# Interface mutations in a minibinder designed against a HicB-like antitoxin

The target is a bacterial protein containing a HicB-like antitoxin domain, and the sequence used here may represent only one domain of it. The binder is an 85-residue minibinder. All structures and effects on binding described here come from computational prediction rather than measurement.

Target sequence: MKYHFYAVLQQENNDYNVYFPDLPGAITFGNDIEDAVFMAQDALEGHLLVKEDDGDEIPKPSEFKELVNNLEDNEQLQLVTVDTKLVRIKEENKTVNKMVTLPQYLVVLGKEKGVNFSQTLQRALKEELNI

Starting binder: SRIFQLIFTLMRLAGSSASLRPEYLVISVRVDGQRESIRLPKTMGYDEFRGEVVDALGPRVRESEQAEFLRVVREIHRELERLAQ

In silico complex, binder last:
Amino acid sequence: MKYHFYAVLQQENNDYNVYFPDLPGAITFGNDIEDAVFMAQDALEGHLLVKEDDGDEIPKPSEFKELVNNLEDNEQLQLVTVDTKLVRIKEENKTVNKMVTLPQYLVVLGKEKGVNFSQTLQRALKEELNI
Amino acid sequence: SRIFQLIFTLMRLAGSSASLRPEYLVISVRVDGQRESIRLPKTMGYDEFRGEVVDALGPRVRESEQAEFLRVVREIHRELERLAQ
């Protein structure tokens, strides 16, 4: 799904608190403006993945004009866009090595049939996790 | 609100992100460019809650800030219990 939401970047000294007016509970922090923008993207991605996995309704984004008039002097708006389909694809394509122990007969038969153990395990895990 | 102020403080101390959900708190960090997350039910007992958060975030918190970190973790748990009531 494609989404857009405004983050509020609230400056405190050289640091930024980051929150989303339309998504209470989506919260992060940046240690400068570039980090705050990166963390806003990361936090929105994570929050929307969680809401989608929970089957929660995702609210309509507020318009810029509705938000800009409510800002404090130390706050600014940042438009953040997310495609959760692309986020999931990117995260699923990062792989790590995992040591597993299997019964010998499965290893022998799997090798004889040319089974890709890594791909087979990934499919089985996704089914078990309902993803 | 108080829970959000405490979560902001935690995120500042540990350089992480949070997603506060109706039934649980999610804390996320980047490890080698990969998002890693823990899910913390609001009904989780304090000892388990503290253990999970310290394991995930403790190494990211400056030595001089460890005491504040532990206080904030305790206060967050207290607030989560109040909200779960």

The site combines a target strand, which includes Ile27, Thr28 and Phe29, with a neighbouring helix that presents Ala43, His47 and Val50 among the acidic Asp42, Glu45 and Asp54. In the starting model, binder strand 1 pairs with the target strand, helix 1 lies against that strand's side chains, and strands 2 and 3 meet the target helix. Each variant is built on and compared with the template, meaning the best design up to that point.

## The paired strands and helix 1

A18F is predicted to weaken binding severely. Binder Ala18 forms a backbone hydrogen bond with target Ile27, whereas the Phe18 variant cannot be placed reliably on the target. Phenylalanine offers the same backbone groups, so the likely difficulty is fitting its ring beside the paired strands.

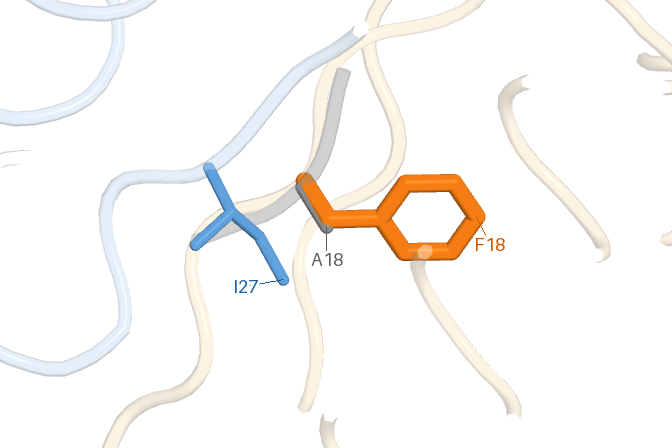
A18F beside target Ile27, with the old side chain in gray, the new one in orange and the target in blue. In every panel, a dashed line is a polar contact in that particular model; the description keeps to bonds found in a majority of the models.

Consider S17T, which greatly improves modelled binding. In binder strand 1, Ser17 hydrogen-bonds to target Thr28, while Thr17 instead nestles against target Thr28, Asp42 and Ala43. The added methyl group probably fills space between the target's strand and helix. Although binder Arg21 loses its packing against target Lys51, this variant becomes the template.

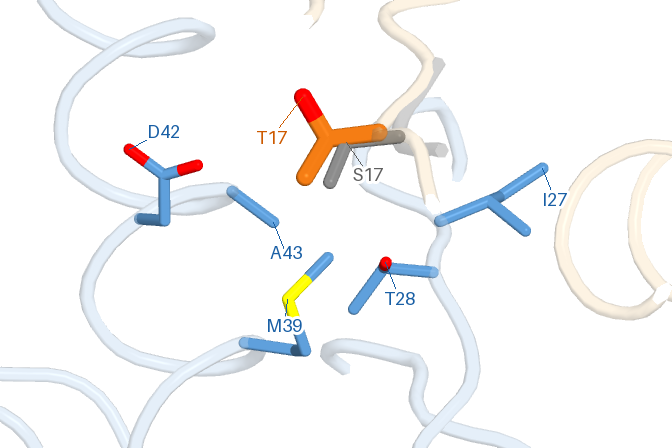
S17T with target Ile27, Thr28, Met39, Asp42 and Ala43.

What M11Y does is sharply reduce predicted binding. Met11 in binder helix 1 rests on target Thr28, and with tyrosine there no dependable complex emerges. A rigid aromatic ring may not fit where a flexible methionine can.

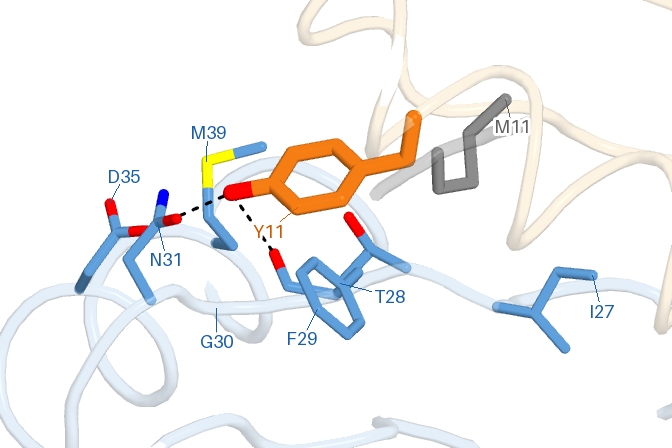
M11Y with target Ile27, Thr28, Phe29, Asp35 and Met39.

Following S16T/S19H, the target is expected to be bound far less well than by the template. Binder loop residue 16 keeps its backbone hydrogen bond to target Thr28. In strand 1, His19 touches target Gly46 and His47 but lacks the hydrogen bond that Ser19 makes to His47, and binder Thr17 loses contact with target Asp42. These losses could explain the decline, although the two mutations are not separated.

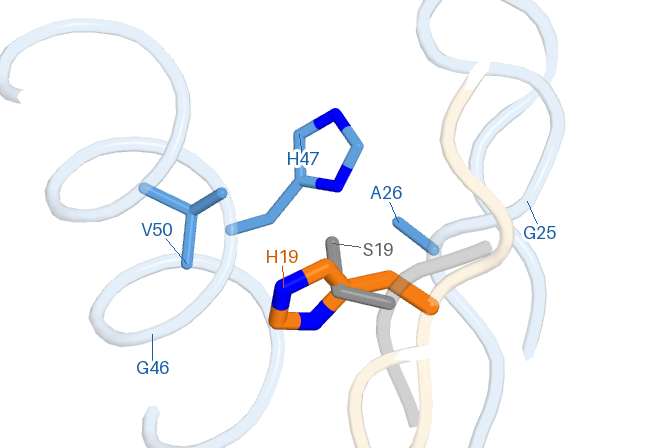
S19H with target Gly25, Ala26, Gly46, His47 and Val50.

## The binder sheet and adjoining helix

Y24N is predicted to render the binder less potent than the template. Tyr24 in binder strand 2 lies against target Val50 and hydrogen-bonds to target Asp54. Asparagine maintains neither contact, presumably because it is too short to reach.

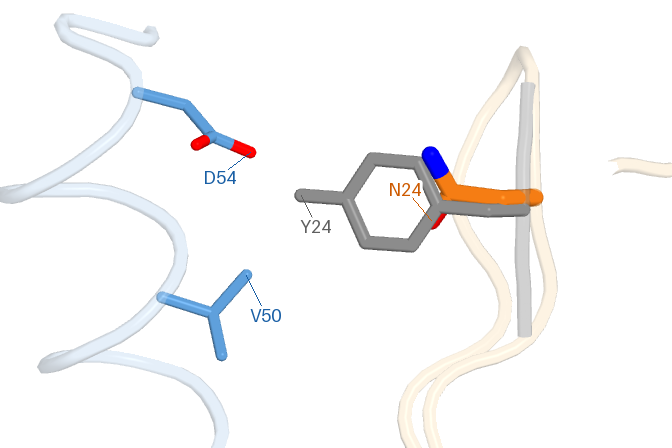
Y24N with target Val50 and Asp54.

Due to F8I/A18R, the modelled interaction is badly undermined. Phe8 in binder helix 1 covers target Asn17, Val18, Tyr19 and Ile27, and Ala18 pairs with the target backbone. The variant has no well-defined binding mode. Loss of the aromatic surface, renewed crowding at position 18, or both may be responsible.

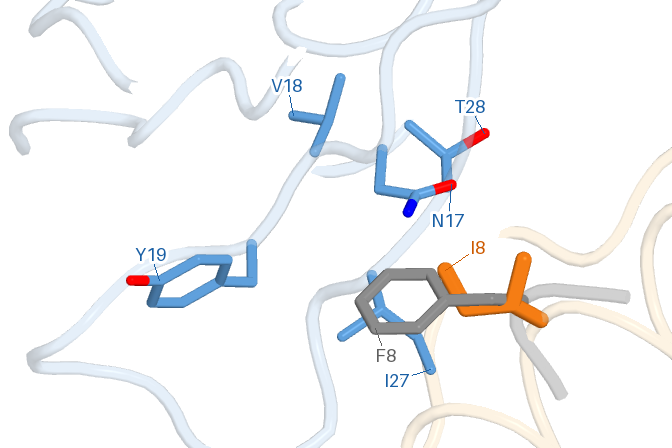
F8I with target Asn17, Val18, Tyr19, Ile27 and Thr28.

R35Q greatly weakens computed binding. Arg35 in binder strand 3 forms salt bridges with target Asp42, Glu45 and Glu91. Glutamine still hydrogen-bonds to Asp42 but cannot form these ion pairs, and binder Tyr24 also loses its contact with target Val50. Hydrogen bonding alone appears insufficient at this acidic cluster.

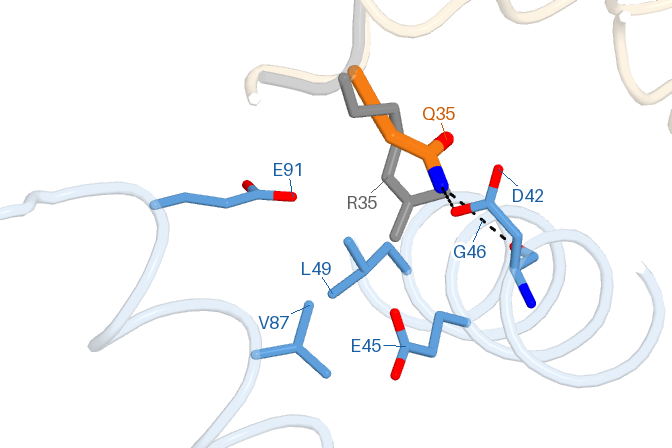
R35Q with target Asp42, Glu45, Gly46 and Glu91.

Consider T17K, which makes predicted binding much worse. Binder Thr17 fits against target Thr28, Asp42 and Ala43, whereas the lysine variant has no trustworthy placement. Despite the nearby negative charge, this recess may be too small for a long side chain.

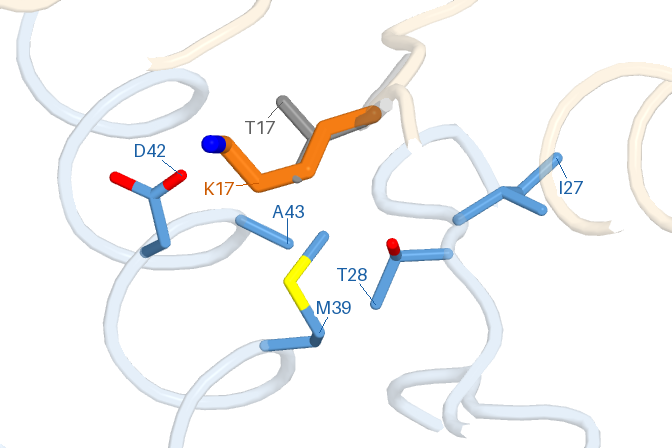
T17K laid onto the template's pose, with target Ile27, Thr28, Met39, Asp42 and Ala43.

The effect of V26E/R35E is a steep reduction in expected binding. In the template, Val26 of strand 2 contacts target Val50 and Arg35 engages the acidic cluster. The variant yields no convincing complex. Charge repulsion at position 35 is plausible, as is a penalty for placing a carboxylate beside the target valine, but their shares are unknown.

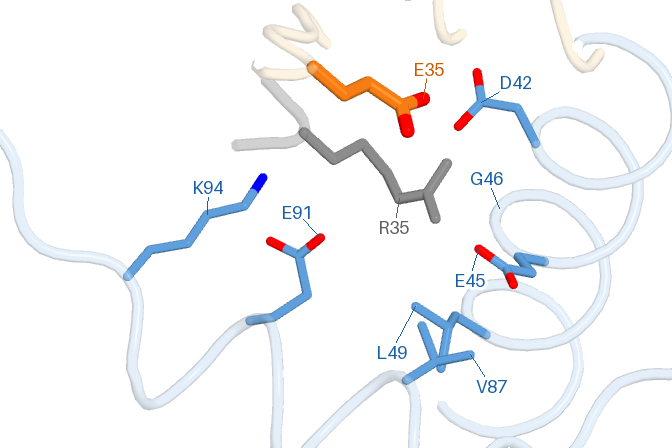
R35E with target Asp42, Glu45, Glu91 and Lys94.

Following Y24L, the target is predicted to be bound much more weakly than by the template. Binder Leu24 sustains neither of tyrosine's contacts with target Val50 and Asp54. Together with Y24N, this suggests that neither polarity nor hydrophobicity alone replaces a long ring tipped with a hydroxyl.

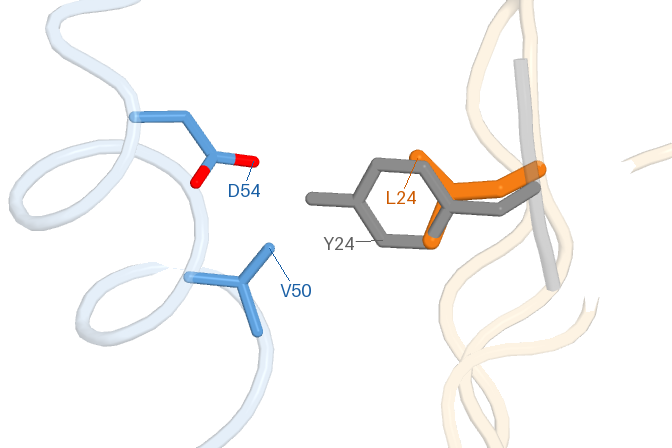
Y24L with target Val50 and Asp54.

## Helix 1, its loop and the acidic cluster

I7L may make the binder more potent than the template, according to the prediction. Ile7 in binder helix 1 packs against target Ile27, while Leu7 only grazes it in this model, so the contacts do not explain the gain. The template now carries I7L/S17T.

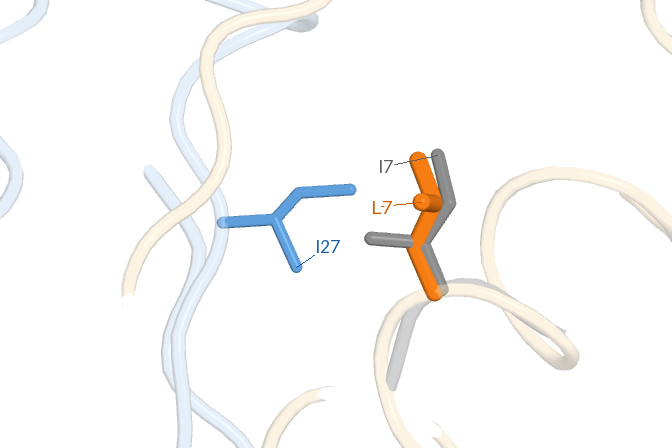
I7L beside target Ile27.

With M11L/T17K, the computed interaction is strongly undermined. Binder Leu11 adds target Ile27 to its Thr28 contact, and Lys17 reaches target Met39 and forms a salt bridge with Asp42. However, binder Ser19, Leu20 and Arg21 lose their packing against target His47, Gly25 and Val50, respectively. The new contacts seem to come at the expense of the rest of strand 1, consistent with the poor result for T17K alone.

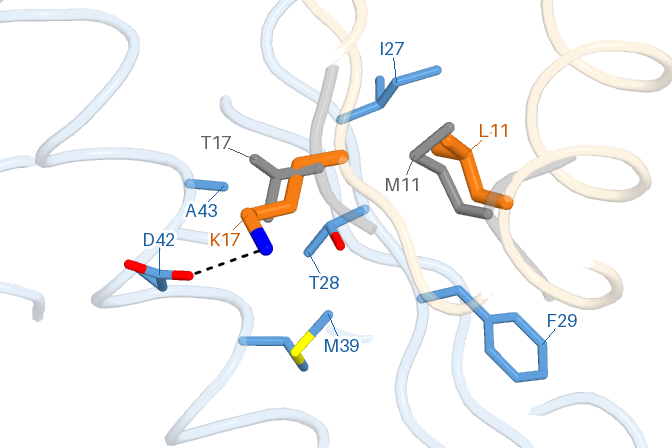
M11L/T17K with target Ile27, Thr28, Phe29, Met39, Asp42 and Ala43.

M11F/S16R weakens predicted binding by a wide margin. Binder Phe11 spreads across target Ile27, Thr28 and Phe29. Arg16 gives up its backbone hydrogen bond to target Thr28 for a salt bridge with Asp35 and contacts with Phe38 and Met39. Strand 1 gains backbone hydrogen bonds, but binder Phe4, Phe8 and Thr17 no longer pack against target Ile27, Tyr19 and Thr28, respectively. One or both larger side chains may shift the binder from its preferred seat.

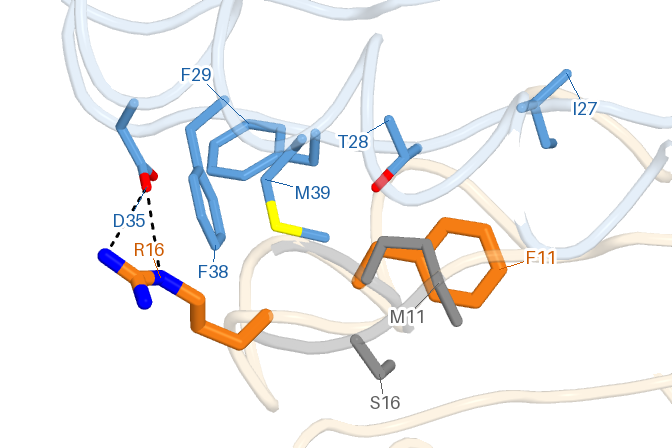
M11F/S16R with target Ile27, Thr28, Phe29, Asp35, Phe38 and Met39.

Consider R35K, which worsens modelled binding. Binder Lys35 keeps the hydrogen bond and salt bridge to target Asp42 but loses Glu45 and Glu91, and binder Val26 comes away from target Val50. Positive charge appears to be only part of the requirement, since arginine's broad guanidinium group can engage several carboxylates at once.

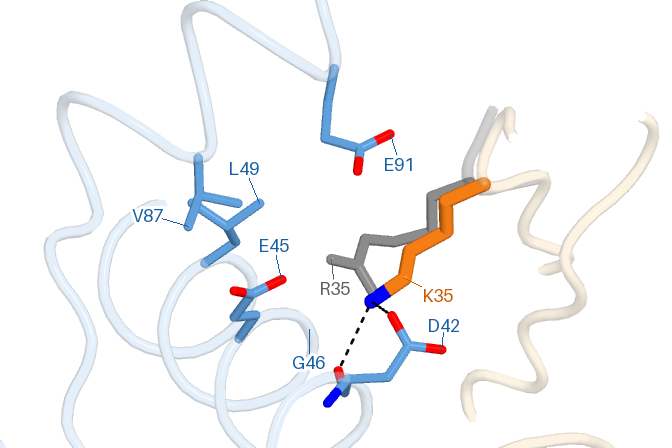
R35K with target Asp42, Glu45, Gly46 and Glu91.

What F4A/M11A does is boost predicted binding. In binder helix 1, Phe4 contacts target Pro24 and Ile27, whereas Ala4 only brushes Ile27. Binder Ala11 retains target Thr28 and gains Phe29. Less bulk may let the helix settle more closely, although neither mutation is tested alone. Both join I7L/S17T in the template.

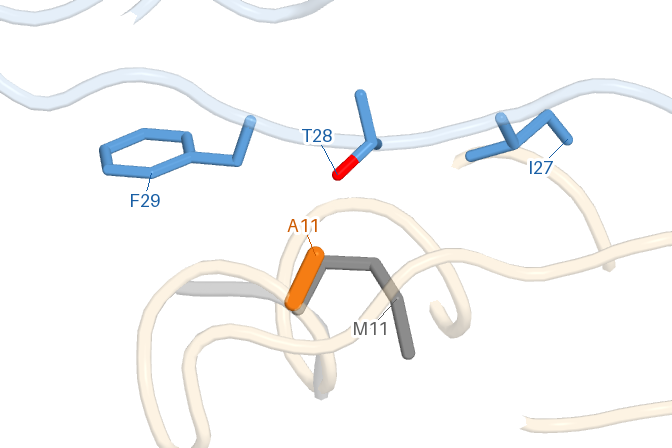
M11A with target Ile27, Thr28 and Phe29.

## The target helix and the interface rim

Following S19R/Q34L, the target is expected to be held far less tightly than by the template. Binder Arg19 contacts target Gly46, His47 and Val50 and makes a backbone hydrogen bond with Gly25, but serine's hydrogen bond to His47 is gone. In strand 3, Leu34 rests on target Asn93, which Gln34 only skims. Binder Arg39 gains a salt bridge with target Asp54, while binder Thr17 and Val26 lose target Asp42 and Val50, respectively. The resemblance to S16T/S19H suggests crowding at position 19 without establishing it.

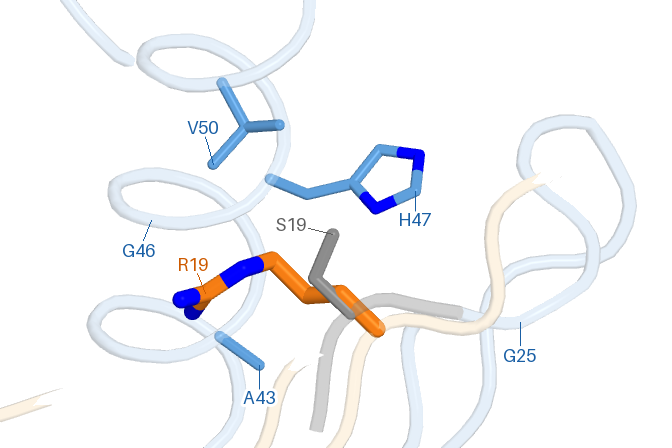
S19R with target Gly25, Ala43, Gly46, His47 and Val50.

R21M is predicted to leave the binder about as potent as the template. Arg21 in binder strand 1 forms salt bridges with target Asp54 and Asp56 but sits near the positive Lys51. Methionine packs against target Val50 and Lys51, and binder Arg39 now pairs with Asp54. These gains and the relief of repulsion may offset the lost salt bridges. The template keeps Arg21.

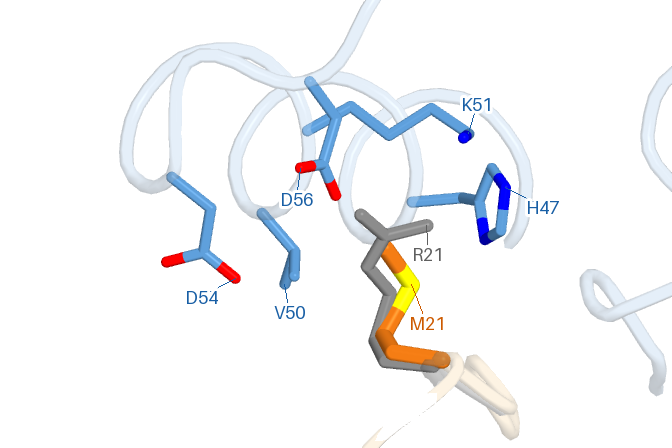
R21M with target His47, Val50, Lys51, Asp54 and Asp56.

With A4W, the computed strength of the interaction is essentially undisturbed. Binder Ala4 scarcely reaches target Ile27, whereas Trp4 lies against target Tyr19, Pro24 and Ile27. Binder Tyr24 and Arg39 also add contacts with target Asp54. These additions bring no clear benefit, which suggests a permissive position, and the template keeps Ala4.

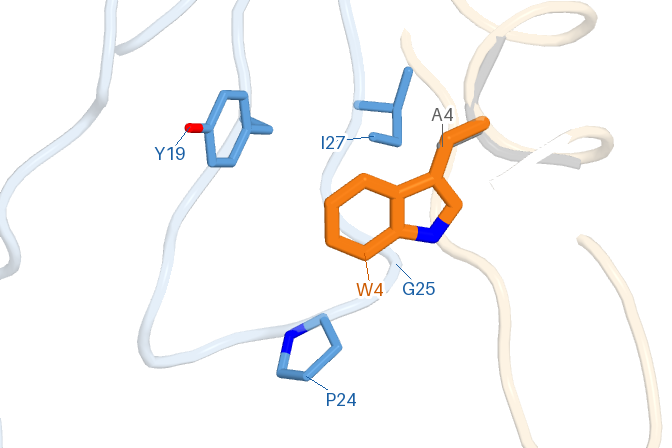
A4W with target Tyr19, Pro24, Gly25 and Ile27.

## The interface as a whole

The best design overall carries F4A/I7L/M11A/S17T. It is predicted to bind far better than the starting binder, and its interface is modelled with confidence.

Final binder: SRIAQLLFTLARLAGSTASLRPEYLVISVRVDGQRESIRLPKTMGYDEFRGEVVDALGPRVRESEQAEFLRVVREIHRELERLAQ

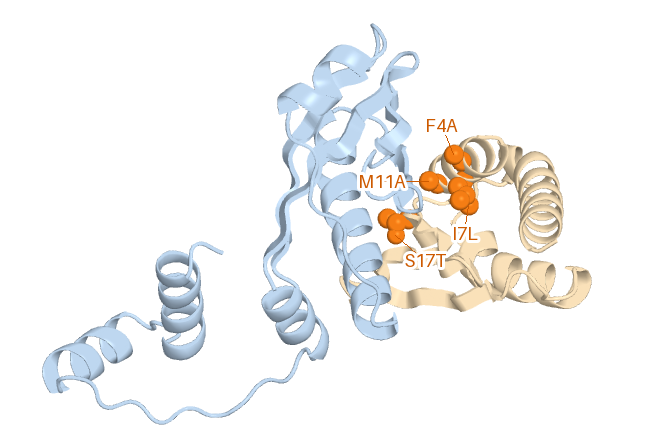
The final complex, with the target in pale blue, the binder in pale orange and the side chains that differ from the start as orange spheres.

The predictions favor a binder whose strand 1 pairs with target Ile27 and Gly25 through the backbones of residues 18 and 20, with compact side chains at positions 17 to 19. Threonine suits position 17, alanine suits 18, and serine at 19 supplies a hydrogen bond to target His47. In helix 1, the favored combination is Leu7, an aromatic Phe8 and a small Ala11. Against the target helix, the models prefer binder Tyr24, which spans target Val50 and Asp54, with hydrophobic Val26 alongside. They also prefer binder Arg35 for the target's Asp42, Glu45 and Glu91 cluster, where the unmutated binder Arg30 adds further salt bridges.

Binder positions 4 and 21 appear more tolerant. The predictions disfavor lysine at 17, bulky residues at 11 or 18, shorter side chains at 24, and every tested replacement for arginine at 35. Larger residues at 19 also warrant caution, although that evidence comes only from paired mutations. Extra contacts are not expected to help when they disturb the existing fit of strand 1 and helix 1.